# Reshaping a nanobody against MraZ

The target is the bacterial transcriptional regulator MraZ.

Target sequence: MFIGEYQHNIDPKKRLALPSKFRKELGNKVVVTRGLDKCLFVYPAKIWKELAEKLGTLPMGESTTRSFVRLMLAGAVEGDMDSQGRVLLPEYLKEYAGLDKNVTVAGLFNRLEIWDEKKWNTYKTKAEENTDEIAEQLGKLGIY

Starting nanobody, numbered sequentially along the chain: EVQLVESGGGLVQAGGSLRLSCVASGIFANVDFAAWYRQPPGNERDWVATIIGDKTLYADSVKGRFTVSRDNAKNTLYLQMNSLEPEDTATYYCWDFLAVIWGQGTLVTVSS

Structure prediction before any mutation:
Amino acid sequence: MFIGEYQHNIDPKKRLALPSKFRKELGNKVVVTRGLDKCLFVYPAKIWKELAEKLGTLPMGESTTRSFVRLMLAGAVEGDMDSQGRVLLPEYLKEYAGLDKNVTVAGLFNRLEIWDEKKWNTYKTKAEENTDEIAEQLGKLGIY
Amino acid sequence: EVQLVESGGGLVQAGGSLRLSCVASGIFANVDFAAWYRQPPGNERDWVATIIGDKTLYADSVKGRFTVSRDNAKNTLYLQMNSLEPEDTATYYCWDFLAVIWGQGTLVTVSS
């Protein structure tokens, strides 16, 4: 699975090299889409297919469901990785996530996330300061 | 690793109620974008209810009887099932859209 964080740069041609450690599991094709918290999600195309099928089974008679499915799927881009493991990031996705040159690629089990490096560092610092609170919440749930 | 664990299933009489829980565990686990499915004996998994941000969606067969909700502080998705009927007998599964994972399921049996 995808684990860890890696600092990378978006090149002048708006391509991002995905961590070489993940490329075998990612396969030849990936899907990049809008993530929560103003980041991007990257899925292997095989995993994305299952997600997209589940979205497609939602009842389409309601306008909210149609709007959400369109937003999620229409924002997604399937891309081939080049020989250096790079994928093109369309401008609208970079703009959504506020990506500049410096990014962090984080592994989150079945997906990667692409964050602006400064936003990620702020998020990570805040999470590290709250470690005792996180452990306490896990203890309340019987996990810790 | 992200895991979903369902609980709260069991045997209940027709007309009764049950509340199912699905606890998401793991780093960055949450239930902001999740669903309930059910698999009746000998059948495929059917969609039951979805929560997407602030919106909830329901299959026609359960509207007015089932309510999906969540508690983000506990990373827990709930399914409140009222006015249960024998046709609601199934294994109920939690699904996380973003992590693309299933829970292991919890069996609900509704007796007449």
């Amino acid at each position: 699975m995808f684990i860890g964080e890696y600092q990378h740069n978006i090149d002048p041609k708006k391509r991002l090299a995905l961590p070489s450690k993940f490329r075998k599991e990612l396969g030849n094709k990936v899907v990049v889409t809008r993530g929560l918290d103003k980041c991007l999600f990257v899925y292997p195309a095989k995993i994305w297919k299952e997600l997209a099928e589940k979205l497609g089974t939602l009842p389409m008679g309601e306008s909210t469901t149609r709007s959400f499915v369109r937003l999620m799927l229409a924002g997604a881009v399937e891309g081939d990785m080049d020989s250096q493991g790079r994928v093109l990031l369309p401008e609208y996705l970079k703009e959504y996530a506020g990506l500049d040159k410096n990014v962090t690629v984080a592994g989150l089990f079945n997906r990667l996330e692409i964050w602006d490096e400064k936003k990620w560092n702020t998020y990570k610092t805040k999470a590290e300061e709250n470690t005792d609170e996180i452990a306490e919440q896990l203890g309340k749930l019987g996990i810790y | 690793e992200v895991q979903l664990v369902e609980s709260g299933g069991g045997l209940v009489q027709a007309g009764g109620s049950l509340r199912l829980s699905c606890v998401a565990s793991g780093i960055f686990a949450n239930v902001d974008f999740a669903a309930w499915y059910r698999q009746p004996p000998g059948n495929e998994r059917d969609w039951v209810a979805t929560i997407i941000g602030d919106k909830t969606l329901y299959a026609d067969s359960v509207k007015g009887r089932f309510t999906v909700s969540r508690d983000n502080a506990k990373n827990t998705l709930y399914l409140q099932m009222n006015s249960l009927e024998p046709e609601d007998t199934a294994t109920y599964y939690c699904w996380d859209f973003l992590a693309v994972i299933w829970g292991q399921g919890t069996l609900v049996t509704v007796s007449s």

All structures and changes in binding are computed predictions, with no measurement to confirm them.

## Round 1

The nanobody swaps N30->S, L98->G, A99->F and V100->P give a much poorer predicted binder. The variant has no reliable pose, so only the old contacts offer clues. Glycine removes the side chain that touches target L36 and may loosen CDR3, whose backbone hydrogen-bonds to target Y43, N110 and R111. The starting design stays.

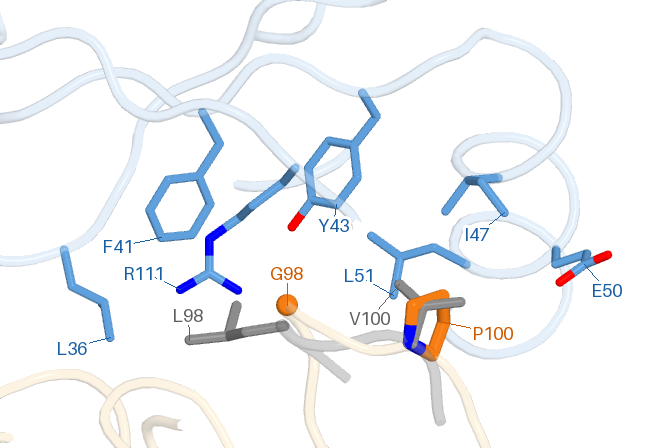
L98->G and V100->P, with old side chains gray, new ones orange, and target residues including L36, Y43 and I47 blue. Throughout, dashed lines are the polar contacts of just the one model drawn; some don't hold up in repeat predictions, and the text doesn't count them.

## Round 2

With F33->I and A99->S, computed binding goes up sharply. Isoleucine keeps target F68 but gives up L55, while serine preserves the backbone hydrogen bond to target N110. A smaller hydrophobe may fit better beside F68, though the contacts do not explain so large a gain. Both swaps carry forward.

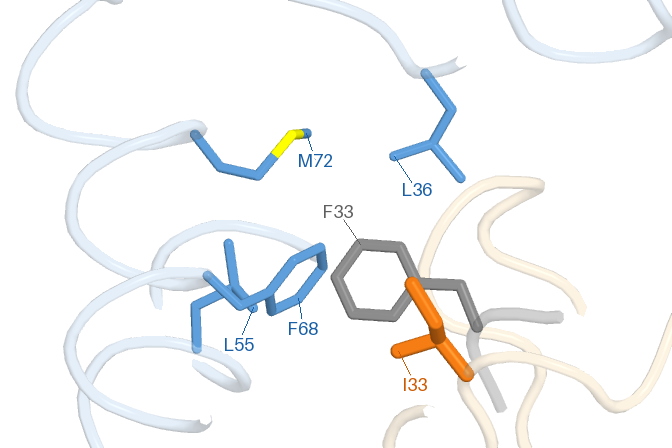
F33->I beside target L36, L55, F68 and M72.

## Round 3

Together, A29->R, T50->H, L57->V and L98->I are expected to help. Where threonine reaches only target L58, histidine also meets P59 and T65 and hydrogen-bonds to T65, a plausible source of the gain.

The shorter V57 leaves target T65 but keeps E62, and R29 only grazes the target. I98 trades target M72 for packing against R111, losing its backbone bond to that arginine. All four swaps join the best design so far.

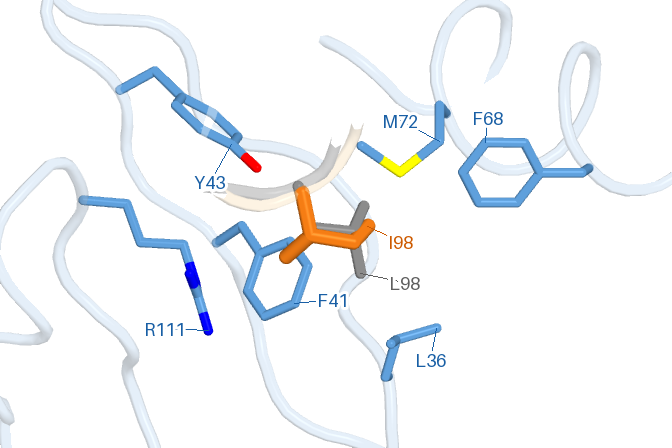
L98->I among target L36, F41, F68, M72 and R111.

## Round 4

After I33->M and K55->Q, the nanobody is predicted to bind worse. Methionine holds target F68 but loses L36. Glutamine still touches target E62 and T64, but lacks the positive charge that may complement E62. Neither swap is kept.

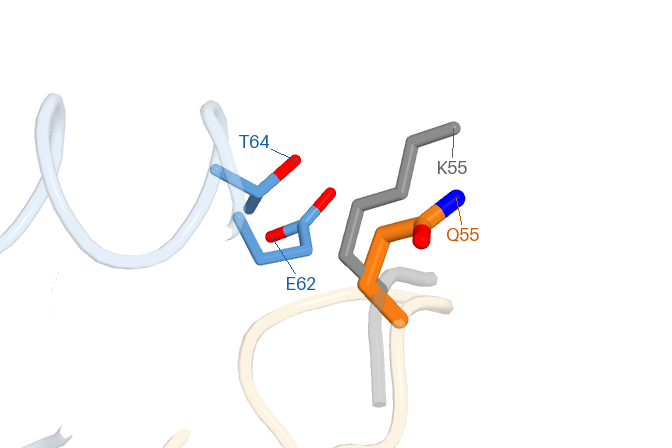
K55->Q next to target E62 and T64.

## Round 5

The reversions H50->T and V57->L send computed binding far down. Threonine loses target P59 and T65, including the hydrogen bond, and leucine's renewed contact with T65 apparently cannot compensate. This supports keeping nanobody H50 and V57 as a pair, without separating their contributions.

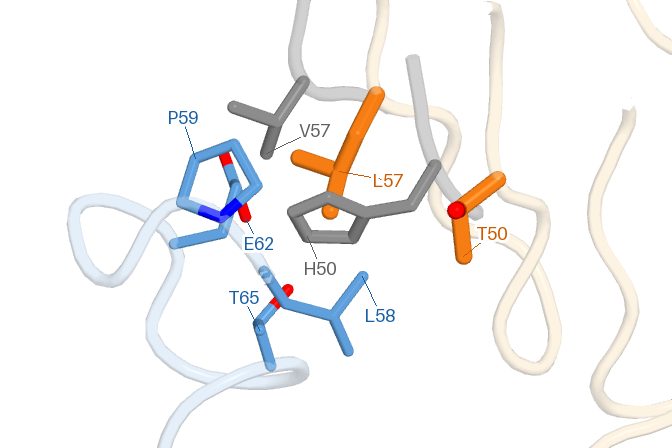
H50->T and V57->L with target L58, P59, E62 and T65.

## Round 6

Combining I33->F, H50->T, K55->E and I98->L yields a poorer predicted binder. The hydrogen bond to target T65 disappears again, and L98 loses packing against target F41 and R111. E55 gains hydrogen bonds to target S63 and T64, but its negative charge near E62 may offset them. The set is dropped.

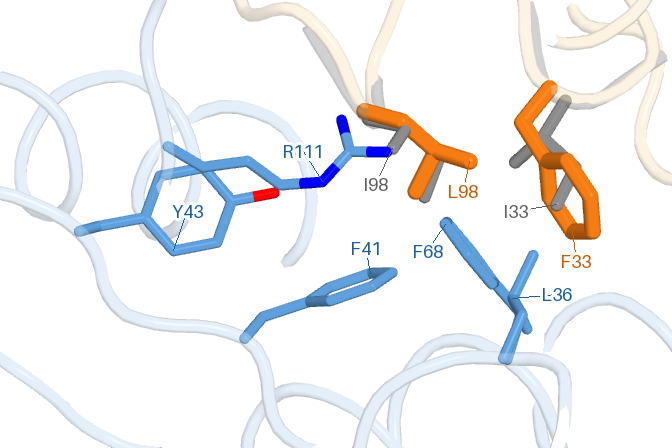
I98->L and I33->F near target L36, F41 and F68.

## Round 7

The swaps F28->Y, V57->L, S99->P and I101->L are expected to hurt badly and are discarded. No dependable binding arrangement emerges. The backbone of nanobody S99 bonds to target N110, and proline, with its constrained ring and missing amide hydrogen, may disrupt that geometry.

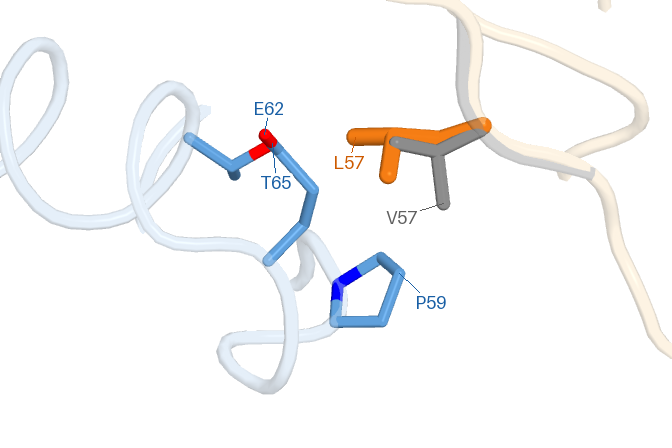
V57->L laid onto the earlier design's pose, near target P59, E62 and T65.

## Round 8

With F28->H, I33->F, H50->F and F97->Y, the modelled interface deteriorates greatly. F50 reaches target L58 and F68, but its ring cannot replace the hydrogen bond to T65. Y97 exchanges target L58 for F68 and brings a hydroxyl into largely hydrophobic surroundings, which may be costly. Nanobody R29 also approaches the like-charged target R111. Nothing carries forward.

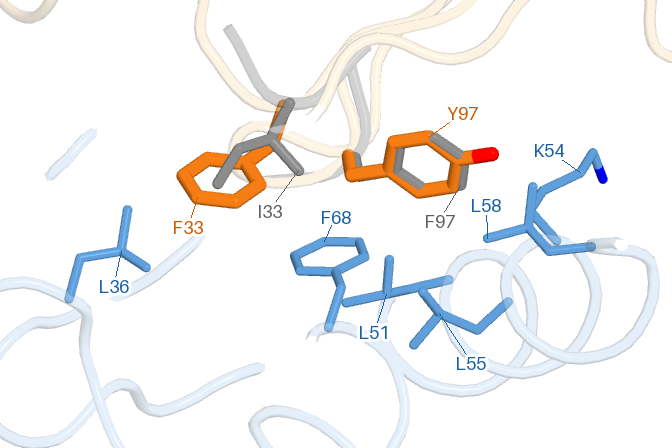
F97->Y and I33->F amid target L36, L51, L55, L58 and F68.

## Round 9

The variant carrying G26->I, F28->I, I98->L and V100->I is predicted to bind much worse and is set aside. I26 and I28 gain contacts with target I143 and F109, respectively, and I100 keeps valine's partners. However, position 98 stops packing against target R111, and nanobody H50 against target T65. These losses may matter, but hardly explain the size of the drop.

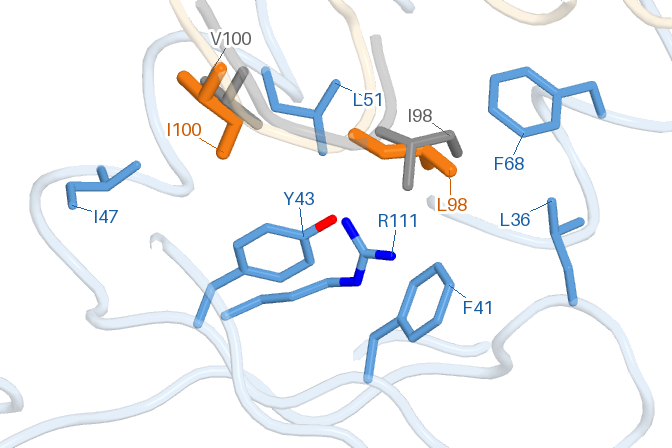
I98->L and V100->I against target F41, Y43, I47 and L51.

## Round 10

Making H50->T, I98->G, S99->V and V100->P produces a far poorer predicted binder, which cannot be placed reliably on MraZ. Likely liabilities are the removal of histidine's bond to target T65 and of isoleucine's packing against target L36, F41 and F68. The best design so far stands.

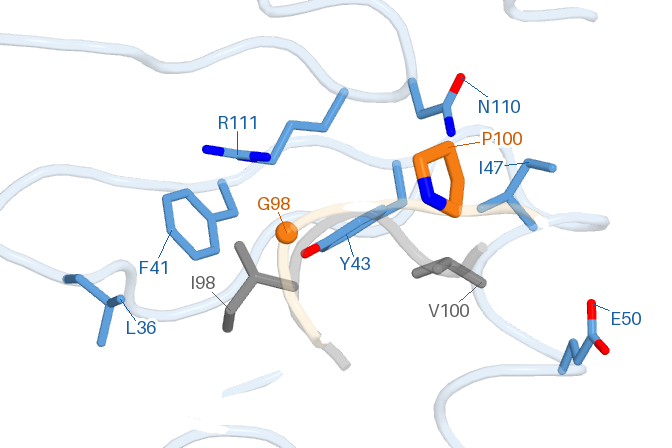
I98->G and V100->P laid onto the earlier design's pose, with target L36, F41, Y43 and I47.

## Round 11

With I33->L and I98->D, computed binding goes down steeply. Aspartate forms a salt bridge with target R111, but loses the packing against L36, F41 and F68 and the backbone bond to Y43. The pose shifts, and L33 trades target L36 for L58. A charge pair seems a poor substitute for covering this hydrophobic patch, and both swaps are dropped.

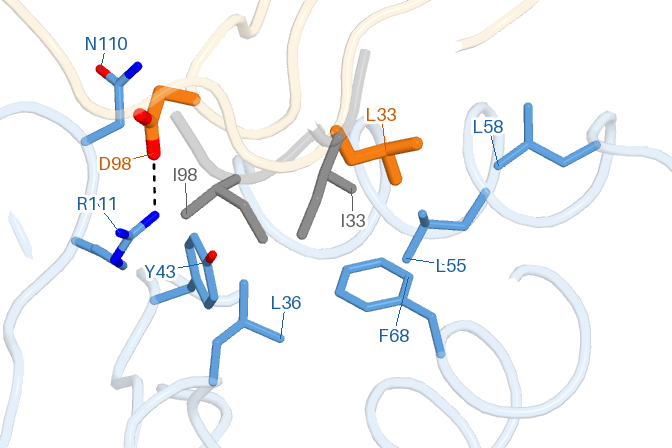
I98->D and I33->L with target L36, L58, F68 and R111.

## Round 12

The pair F28->M and S99->P is expected to hurt severely and is not kept. The pose becomes uncertain. Because nanobody F28 only brushes target L108, suspicion falls on proline disturbing the backbone near target N110. Round 7 agrees, although neither round isolates that swap.

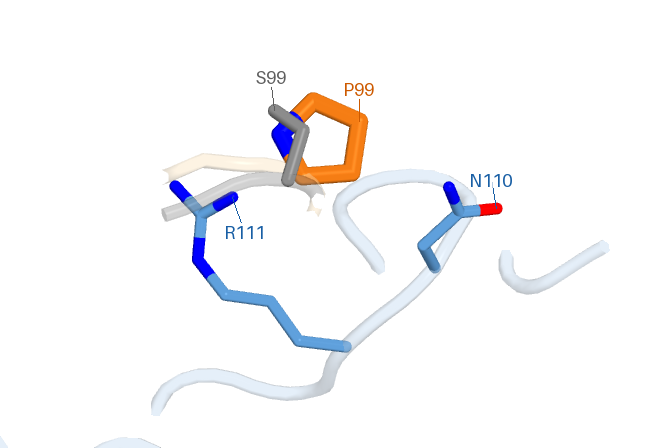
S99->P laid onto the earlier design's pose, beside target N110 and R111.

## Round 13

After R29->Y, I33->V, F97->D and I98->V, the design is predicted to bind far worse, and no trustworthy complex emerges. Nanobody F97 lies against target L51, K54, L55 and L58, so aspartate probably strands a charge among leucines. The two valines may also thin the packing. All four swaps are discarded.

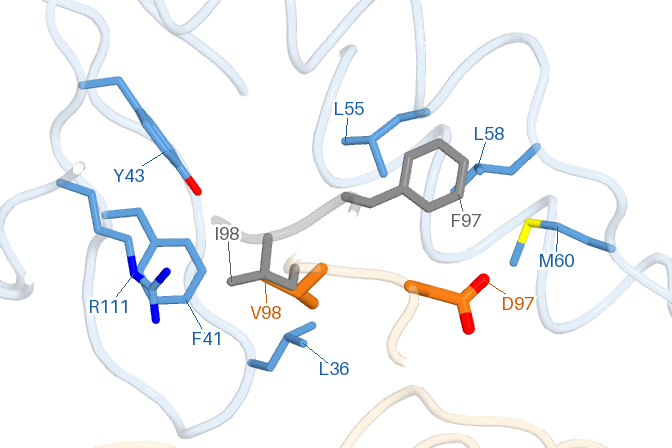
I98->V and F97->D with target L36, F41, L55 and L58.

## Round 14

The swaps V31->I and V100->P make a better predicted binder, and both carry forward. Proline retains valine's contacts with target Y43, I47 and L51, and the backbone bond to target N110 moves from nanobody position 99 to 100. Nanobody W102 gains packing against target E50, while I98 loses it against target R111.

Position 31 has no steady target contact before or after, so proline setting the loop's shape is the likelier cause. Its presence in rounds 1 and 10 suggests that accompanying swaps can mask a useful one.

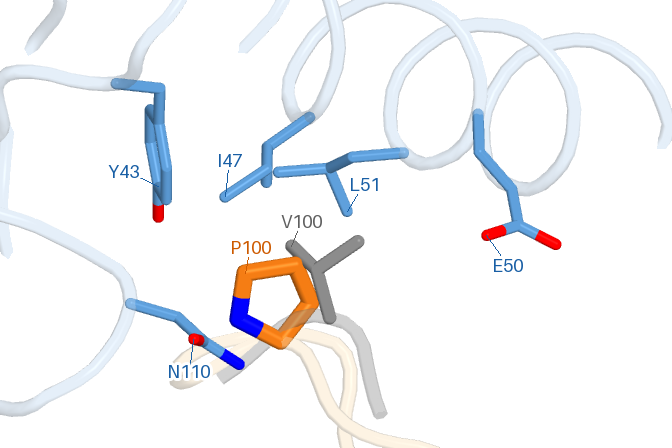
V100->P among target Y43, I47, L51 and N110.

## Round 15

With F97->L and P100->N, computed binding goes down heavily, and the nanobody's placement becomes unclear. Leucine offers less surface to the target helix around L51 and L55, while asparagine is probably too polar for target I47 and L51. The best design so far is unchanged.

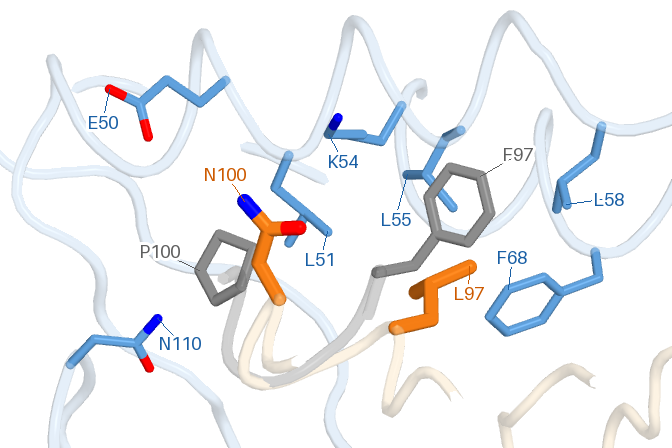
F97->L and P100->N with target L51, K54, L55 and N110.

## Round 16

Under I33->V and P100->L, the modelled interface deteriorates markedly. Valine loses target L36. Leucine keeps proline's packing partners, but the bond to target N110 returns to nanobody S99. Despite some new packing elsewhere, nanobody Y37, W47 and W95 lose target K54, L58 and L51, respectively, suggesting a looser fit. Neither swap stays.

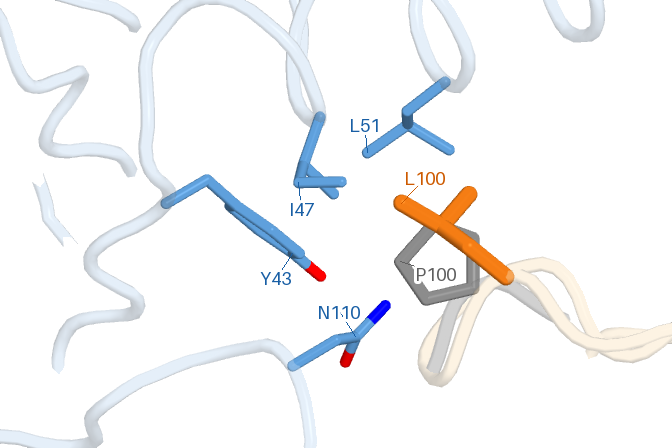
P100->L beside target Y43, I47, L51 and N110.

## Round 17

Pairing H50->M with F97->Q gives a much poorer predicted binder, with no convincing pose. Methionine is unlikely to replace histidine's bond to target T65, and glutamine puts a polar group where an aromatic ring covers target leucines. Both swaps are dropped.

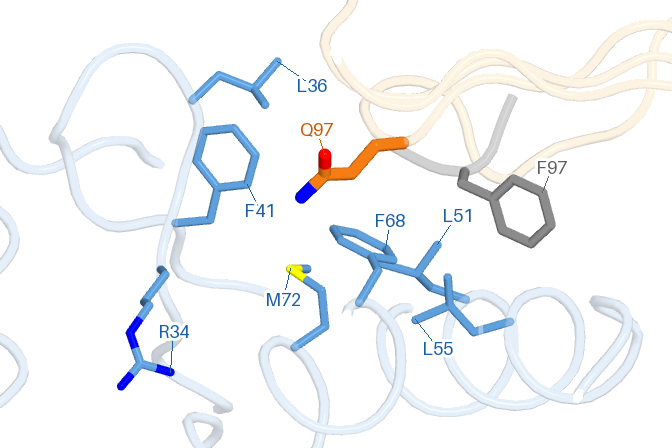
F97->Q with target residues including L51, L55 and F68.

## What the predictions favor

The best design overall comes from round 14 and is predicted to bind far better than the start. It carries A29->R, V31->I, F33->I, T50->H, L57->V, L98->I, A99->S and V100->P.

Final sequence: EVQLVESGGGLVQAGGSLRLSCVASGIFRNIDIAAWYRQPPGNERDWVAHIIGDKTVYADSVKGRFTVSRDNAKNTLYLQMNSLEPEDTATYYCWDFISPIWGQGTLVTVSS

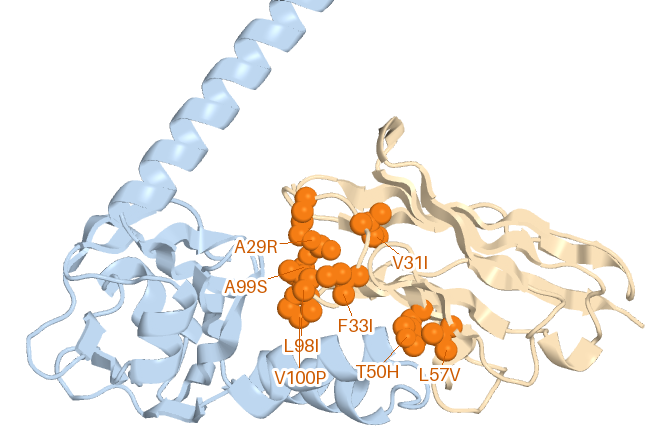
The final complex, with MraZ pale blue, the nanobody pale orange, and side chains that differ from the start as orange spheres.

Since swaps always come in groups, preferences at single positions are inferences. The predictions favor a hydrophobic CDR3: phenylalanine at 97 against target L51, K54, L55 and L58, isoleucine at 98 against L36, F41 and F68, and compact proline at 100 against Y43, I47 and L51. The loop's backbone bonds to target Y43, N110 and R111, while nanobody Y37, W95 and W102 add aromatic packing around target K54.

Elsewhere, they favor isoleucine at 33 beside target L36 and F68, histidine at 50 bonding to target T65 alongside a small valine at 57, and lysine at 55 near target E62. They disfavor polar or smaller residues at 97, glycine or aspartate at 98, proline at 99, asparagine or bulkier hydrophobes at 100, and replacements at 50 that give up the hydrogen bond.